User: My target is 6-carboxy-5,6,7,8-tetrahydropterin synthase from Fastidiosibacteraceae: MIYRVEKYLDGFSTCFRQWNAEHSHCRFLHGYAISFRLHFAAKSLDQHNWVWDFGWLKDKNHTIDGMTAKEWFHYMFDHTVVLSQKDPALETFKALEQQGLLQLRTLPYFSCEGIAEFVLNTLNPLVQQHSDNRVTLFRVDVMENNKNLGAVEVDYAH

My starting nanobody is: QVQLQESGGGLVQAGGSLRLSCAASGSIRNLLITDWDRQAPGKQRELVATITNSGNTNYADSVKGRFTISRDNAKNTVYLQMNSLKPEDTAVYYCNALVRLSSDELTEYWGQGTQVTVSS

A model of the two together, with the target as the first chain:
Amino acid sequence: MIYRVEKYLDGFSTCFRQWNAEHSHCRFLHGYAISFRLHFAAKSLDQHNWVWDFGWLKDKNHTIDGMTAKEWFHYMFDHTVVLSQKDPALETFKALEQQGLLQLRTLPYFSCEGIAEFVLNTLNPLVQQHSDNRVTLFRVDVMENNKNLGAVEVDYAH
Amino acid sequence: QVQLQESGGGLVQAGGSLRLSCAASGSIRNLLITDWDRQAPGKQRELVATITNSGNTNYADSVKGRFTISRDNAKNTVYLQMNSLKPEDTAVYYCNALVRLSSDELTEYWGQGTQVTVSS
Repeated sequence: MIYRVEKYLDGFSTCFRQWNAEHSHCRFLHGYAISFRLHFAAKSLDQHNWVWDFGWLKDKNHTIDGMTAKEWFHYMFDHTVVLSQKDPALETFKALEQQGLLQLRTLPYFSCEGIAEFVLNTLNPLVQQHSDNRVTLFRVDVMENNKNLGAVEVDYAH
Repeated sequence: QVQLQESGGGLVQAGGSLRLSCAASGSIRNLLITDWDRQAPGKQRELVATITNSGNTNYADSVKGRFTISRDNAKNTVYLQMNSLKPEDTAVYYCNALVRLSSDELTEYWGQGTQVTVSS
């Protein structure tokens, strides 16, 4: 028997650009409300007949860089500027951060797939460890919400 | 048509070693959680060891320090190295895996089992 649950997280306001999109408006900084869907699976339930206790997101005993998982999501994706580590303008953005004008975060590469992969690779080992390898986080969906017009939306299909 | 095939079982003297293999064949995306279970005659099946796709491992208390689970991602194969074998390790050993076939398709597979017999 396979048991599955999903957790939806929203409320993240982030700003970013796709620096290598030379012929697209996506090369400029633009903002989205980003949301996540986390997919968990297990072959058995825990002692409370749950797949996973989502209180784990706020658990101070299981941290990422000293933060709960919920705090880590907000640290990375809420009121932040998220850029590729390969962005040629990184030093300019670091200077703006030193001036207190933005909160810079970097990823190996930028895309919805890149964000999803980064979240998955960060969280799954902890989910597995903290469940004694009973539970796996096997999929992360990232949605960039368009508020009304596609002019600020980069094209996302998952 | 995914299959799990166990191999490496046999007869060994107490104190000896064996290495079990569980090879996944067919079109799969990855193995998420792989268990080795065992069942001795007249006993309940028990979990022996687990390995996950992130490399995390777990062991039953009865085998800690003697057994090591590992994986070879390129071959979709999971191994159980069994050292310092005891007669109470005698059982049929089963491979069980939670397998991801596609983005949203999960399936559980069982192998047919391989006999391990430890003589005193």

Where does it sit?

Advisor: All structures and binding changes here are computed predictions, not measurements. Numbering is sequential along each chain, with no antibody scheme.

The binder's CDR2 lies against a target helix, where binder T52, N53 and S54 hydrogen-bond to target Q128. In CDR1, L32 and I33 rest against target T136, and D35 forms a salt bridge with target K43. CDR3 reaches across the target's strands and N-terminus, with L106 against target I2, R4 and F138.

User: So if I introduce N56S/S103R, does binding go down?

Advisor: No, predicted binding goes up, making this the best design so far. In CDR2, N56 hydrogen-bonds to the backbone of target P125, whereas the shorter serine bonds to target N133. Binder I33 and T50 also settle against that asparagine. In CDR3, S103 only grazes the target, but arginine reaches target D141 for a salt bridge and lies along target R139, despite their like charges. Either substitution could account for the gain.

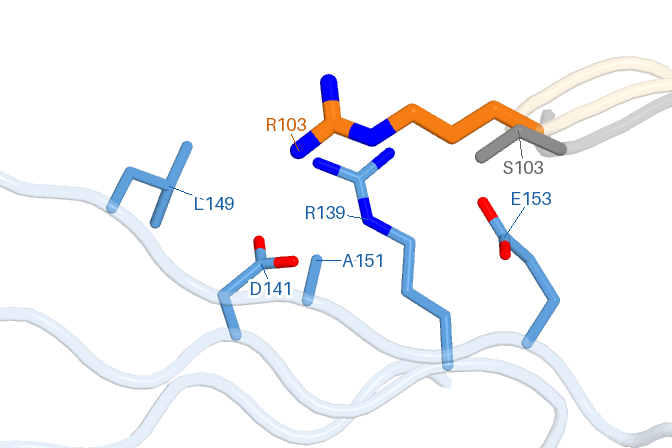
S103R near target R139, D141 and E153, with the old side chain gray, the new one orange and target residues blue. The close-ups each come from a single predicted structure, whose polar contacts are dashed; the text counts only contacts that most of the models share.

User: Is adding N53I/N58R an improvement or a regression?

Advisor: A large predicted regression, with no reliable placement of the nanobody. Isoleucine cannot make the side-chain hydrogen bond that binder N53 offers target Q128, and arginine adds bulk where binder N58 skims target D132 and N133. The lost bond is a plausible cause, but the two effects cannot be separated.

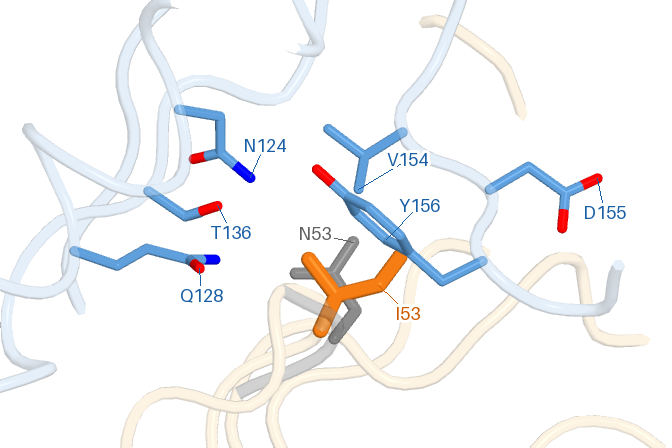
N53I laid onto the earlier design's pose, near target N124, Q128 and T136.

User: Should N58K/D104N be considered a gain-of-binding variant?

Advisor: Yes, it gains predicted binding and becomes the best design so far. Lysine turns the faint contact at binder position 58 into a salt bridge with target D132. In CDR3, N104 keeps the backbone hydrogen bond to target R4 and replaces aspartate's salt bridge to target R139 with a hydrogen bond. The new charge pair may outweigh the old one, though neither substitution appears alone.

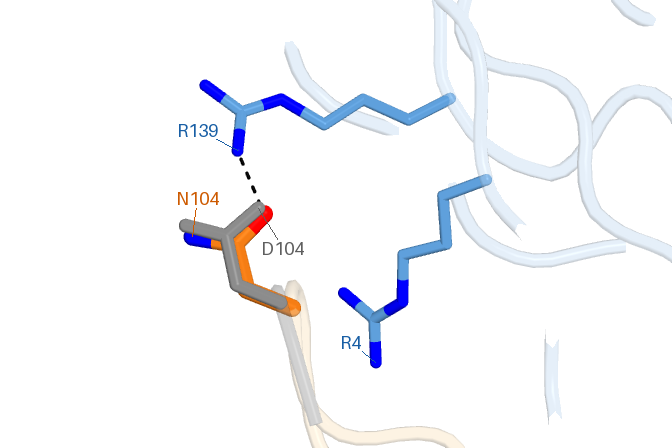
D104N beside target R4 and R139.

User: With E108D, is binding tightened or loosened?

Advisor: Loosened, by the look of the prediction. This CDR3 residue lies against target I2 and K43 either way, and binder R103 even gains contact with target R139, so the contacts do not explain the loss. Aspartate keeps the charge but is a carbon shorter, which suggests that reach matters.

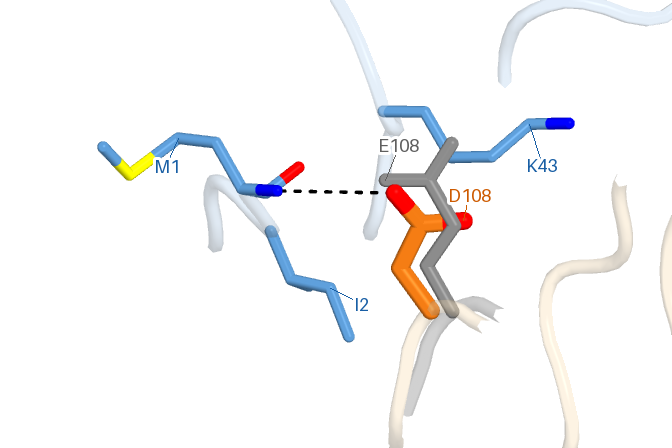
E108D beside target M1, I2 and K43.

User: Is L32T/R100G worth synthesizing if my goal is tighter binding?

Advisor: No, it is predicted to bind far worse, and no dependable complex emerges. In the best design so far, L32 touches target T136, while R100 hydrogen-bonds to the backbone of target F138 and Y156 and pairs with target D155. Threonine offers less hydrophobic surface, and glycine removes the arginine side chain while making CDR3 more flexible. Either could be responsible.

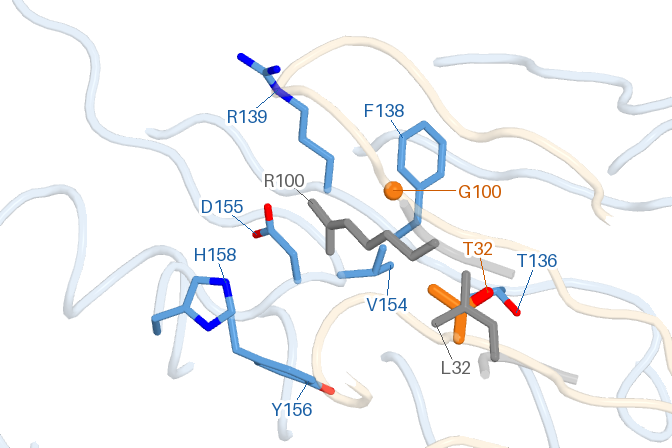
L32T/R100G with target T136, F138, D155 and Y156.

User: If I introduce T52N/N53S, does binding drop?

Advisor: Yes, predicted binding drops sharply, leaving the binding mode uncertain. Both original CDR2 residues hydrogen-bond to target Q128, and T52 also fits against target N133. The replacements are still polar, but one is longer and the other shorter, so these bonds may depend on precise geometry.

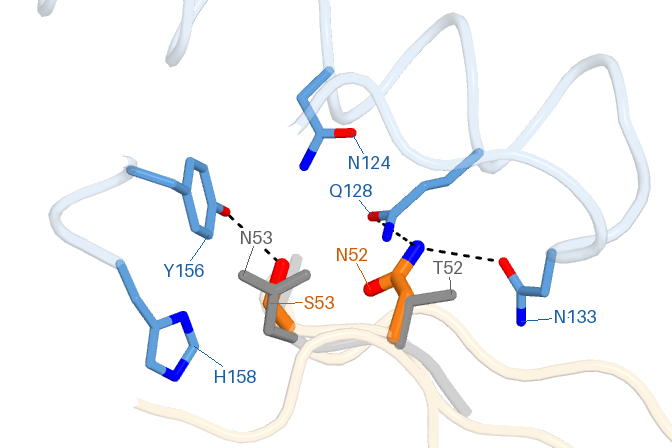
T52N/N53S with target N124, Q128 and N133.

User: Does T52Y/N96K improve on the best design so far, or regress?

Advisor: It regresses badly in the prediction, with no convincing docked arrangement. Tyrosine puts a large ring where the compact binder T52 meets target Q128 and N133. In CDR3, N96 hydrogen-bonds to target K43, so lysine there would bring like charges together. Crowding and repulsion are both reasonable suspects.

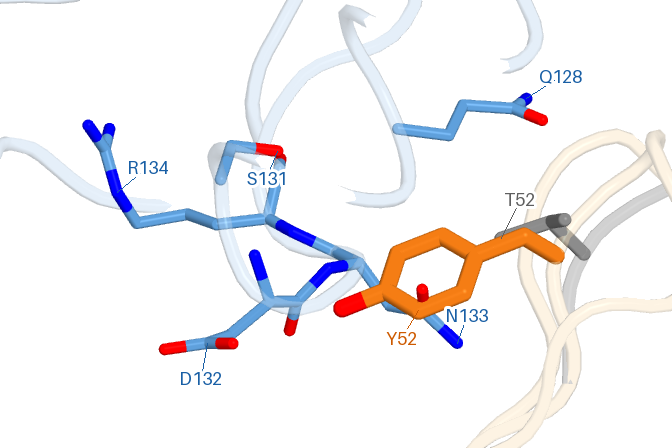
T52Y overlaid on the earlier design's pose, near target Q128, D132 and N133.

User: Does N53D/N96Q count as a gain of binding?

Advisor: No, it is expected to lose a great deal, and its position on the target is unresolved. Aspartate removes the hydrogen-bond donor from binder side chain 53, next to target Q128. Glutamine keeps the amide at binder position 96 but may overshoot target K43. I cannot tell which matters more.

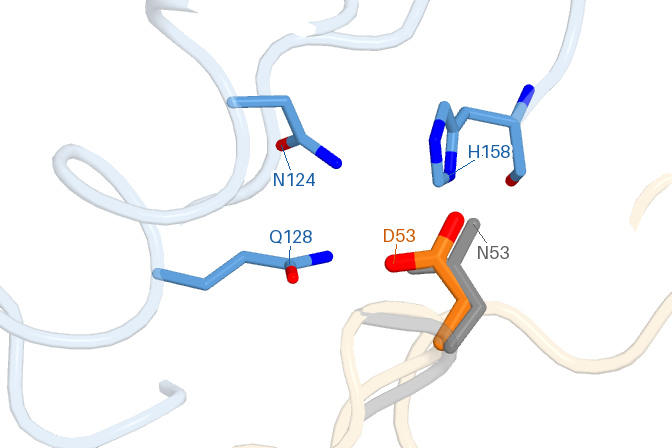
N53D laid onto the earlier design's pose, beside target N124, Q128 and H158.

User: Does I51V/E108D tighten or loosen binding?

Advisor: It loosens modelled binding greatly, with no trustworthy structure to inspect. I51 in CDR2 hardly meets target N133, so any effect of trimming it may come through the loop's own packing. E108D, beside target I2 and K43, is already unfavorable alone, and valine may compound that.

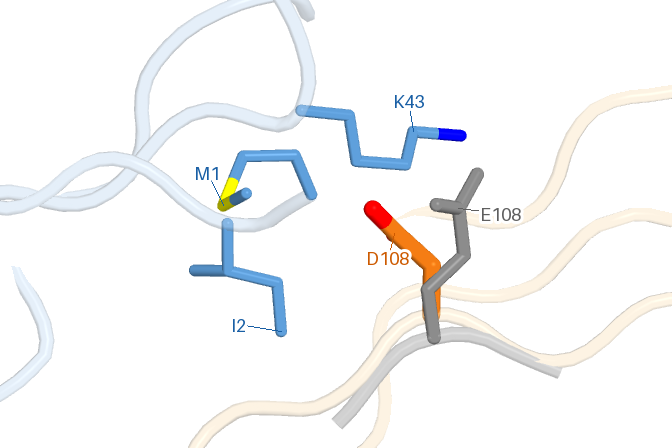
E108D superimposed on the earlier design's pose, near target M1, I2 and K43.

User: Would E105R be worth making for tighter binding?

Advisor: No, its predicted binding is far weaker. E105 in CDR3 only brushes target R4. Arginine finds no lasting contact there, and binder I33 loses its contact with target N133. The loss is large for so peripheral a residue, perhaps because the charge reversal turns attraction to target R4 into repulsion.

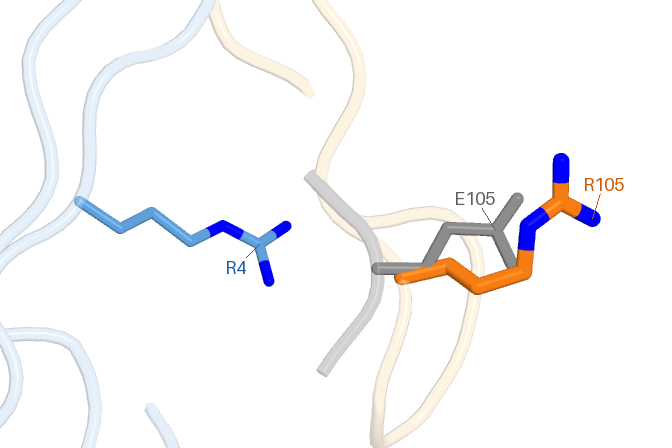
E105R beside target R4.

User: If I put in N30Y/I33V, does binding go down?

Advisor: Yes, computed binding falls steeply, and the nanobody has no clear placement. Both substitutions are in CDR1. N30 sits at the fringe near target A157 and H158, where tyrosine would add considerable bulk. I33 nestles against target N133, R134 and T136, and valine would fill less of that space. This pair alone cannot assign the blame.

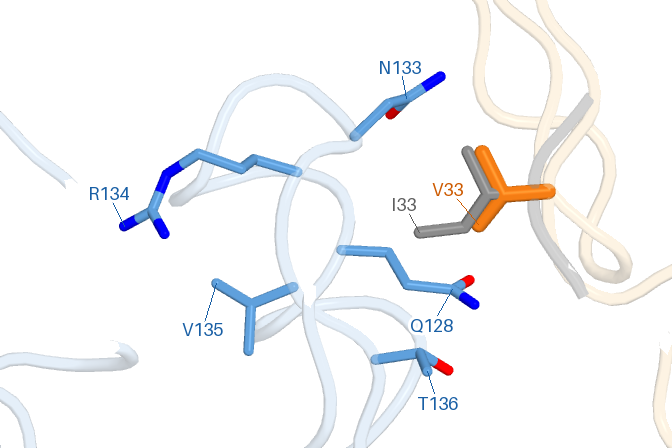
I33V laid onto the earlier design's pose, near target N133, R134 and T136.

User: And I33V alone: improvement or regression?

Advisor: A large predicted regression, again without a reliable complex, so the loss does not require N30Y. Valine is also branched and hydrophobic, just one carbon smaller. That carbon seems important for the fit against target N133, R134 and T136, a reminder that conservative substitutions can be costly.

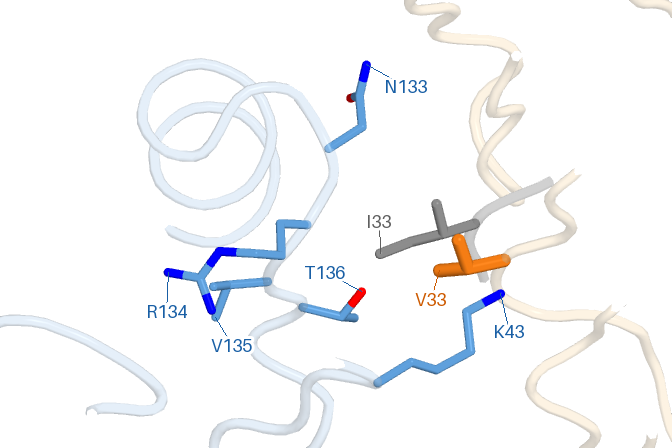
I33V with target K43, N133, R134 and T136.

User: Should I consider S56D/L106F a gain-of-binding variant?

Advisor: No, it loses heavily in the prediction, and how it would dock is unclear. Binder S56 hydrogen-bonds to target N133, and aspartate would replace its hydroxyl with a negative charge near target D132. Binder L106 rests against target R4 and F138, where a rigid phenyl ring may fit poorly. Either change could disrupt the interface.

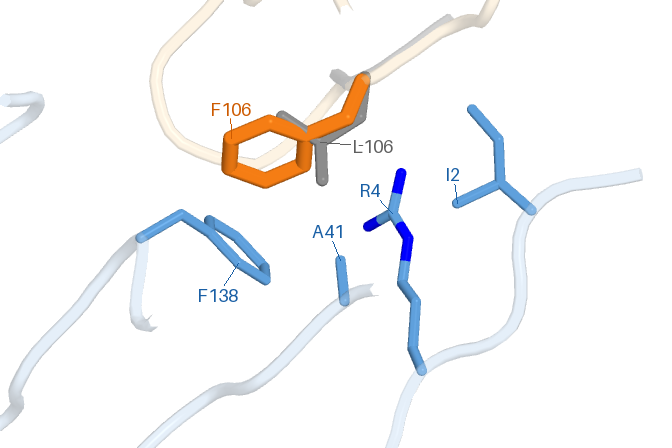
L106F laid onto the earlier design's pose, near target I2, R4, A41 and F138.

User: With D35Q/E108W, is binding tightened or loosened?

Advisor: Greatly loosened, going by the prediction, which settles on no credible complex. Both binder positions face target K43. Glutamine removes the charge behind the D35 salt bridge, while tryptophan replaces the flexible, acidic E108 with a bulky ring near target I2. Stripping negative charge from around that lysine may be the problem, as may crowding.

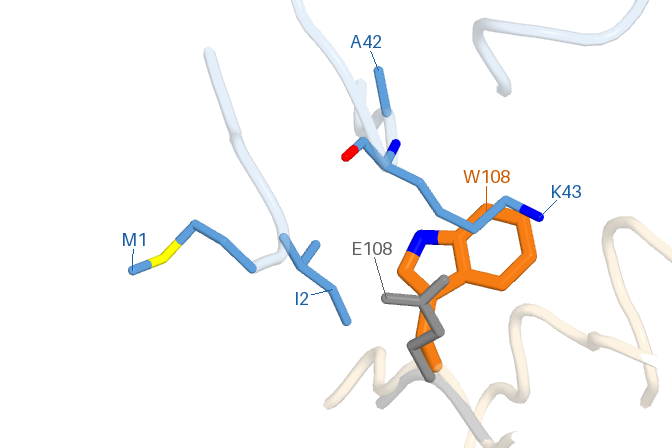
E108W overlaid on the earlier design's pose, near target M1, I2 and K43.

User: Is T107G worth synthesizing for tighter binding?

Advisor: Yes, likely worth it: predicted binding improves, and this becomes the best design so far. This CDR3 position only skims target I2 before and after, so the contacts do not explain the gain. Glycine allows backbone angles that threonine resists, which might help neighboring binder L106 and E108 settle.

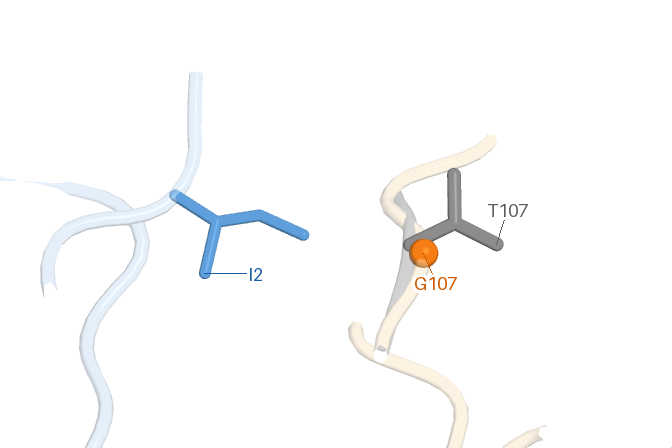
T107G beside target I2.

User: If I then introduce G107R, does binding go down?

Advisor: Yes, predicted binding drops, so glycine stays. Arginine also makes only glancing contact with target I2 and finds no new partner. Since both threonine and arginine fare worse than glycine, backbone freedom or the absence of a side chain may be what helps here.

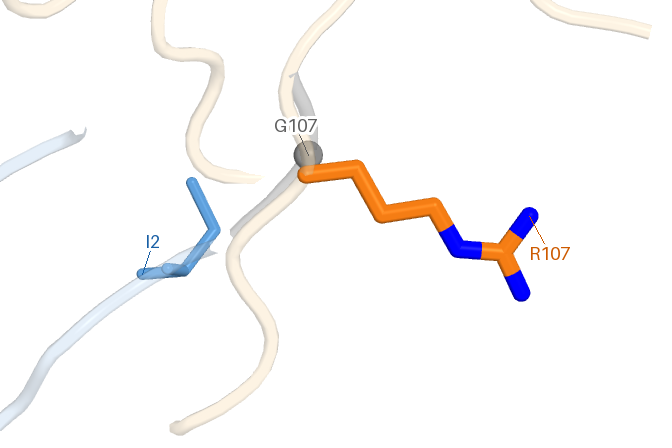
G107R beside target I2.

User: Is R100L an improvement or a regression?

Advisor: Neither; it is predicted to perform on par and is not carried forward. Leucine gives up binder R100's hydrogen bond to the backbone of target F138 and just grazes target F138 and Y156. Meanwhile, binder R103 switches its salt bridge from target D141 to E153, and binder N104 leans against target R139. That rearrangement may offset the lost bond.

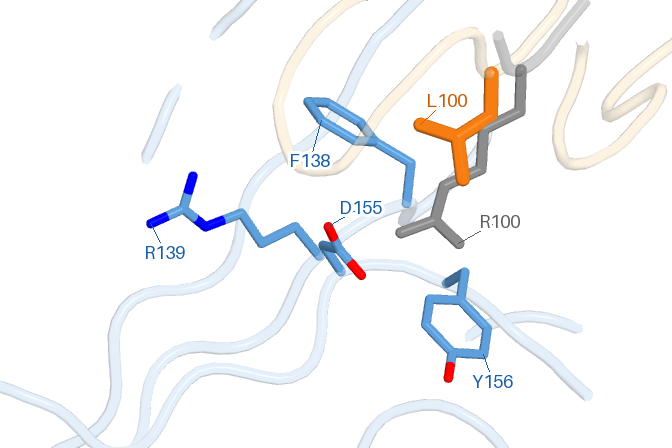
R100L with target F138, R139, D155 and Y156.

User: Does L32W/L106Y count as a gain of binding?

Advisor: No, predicted binding is far worse, and the nanobody docks differently. Binder L32 originally touches target T136, and L106 fits against target I2, R4 and F138. In the variant, W32 meets target F118, N121 and T122, while Y106 meets target Q85, L107 and P108. The larger rings may not fit the original site, though neither is tested alone.

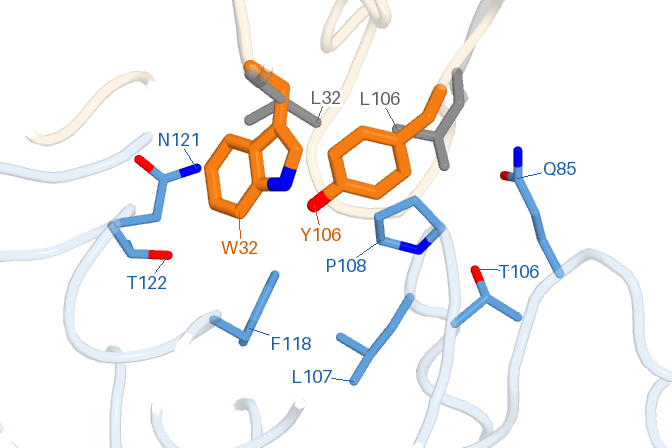
L32W/L106Y, with the old binder laid onto the new pose, near target Q85, L107, F118 and N121.

User: Which design is best overall?

Advisor: The one carrying N56S/N58K/S103R/D104N/T107G. It is predicted to bind far better than the start, with a confidently modelled interface. Its sequence is: QVQLQESGGGLVQAGGSLRLSCAASGSIRNLLITDWDRQAPGKQRELVATITNSGSTKYADSVKGRFTISRDNAKNTVYLQMNSLKPEDTAVYYCNALVRLSRNELGEYWGQGTQVTVSS

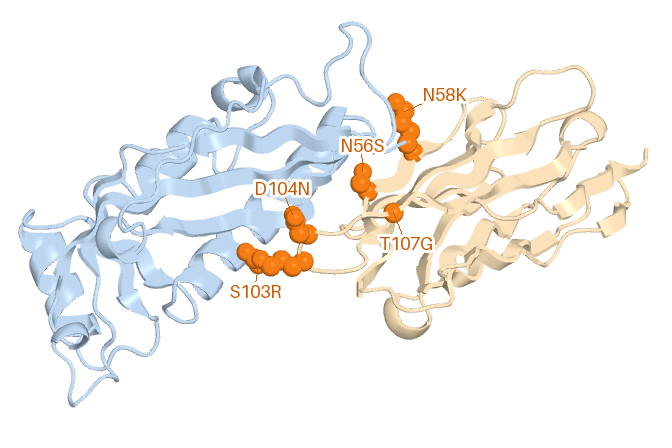
The final complex, with the target pale blue, the binder pale orange and side chains that differ from the start as orange spheres.

User: What does this target want from a binder?

Advisor: The predictions favor compact polar residues in CDR2: T52, N53 and S54 bonding to target Q128, and T50 and S56 to target N133. They also favor closely fitting aliphatic side chains: isoleucine at binder position 33, where even valine costs heavily, and leucines at 32 and 106.

The favored charge pairs are binder D35 with target K43, binder K58 with target D132, and binder R103 with target D141. Binder N96 and a full-length glutamate at 108 also flank target K43, while binder N104 bonds to target R4 and R139. Glycine is preferred at binder position 107, and position 100 tolerates leucine as well as arginine.

The predictions argue against shortening binder I33 or E108, or putting arginine at 105 or 107. Aromatic rings at binder positions 32, 52, 106 and 108 and replacements of N53 or N96 also look unfavorable, though that evidence comes only from paired substitutions.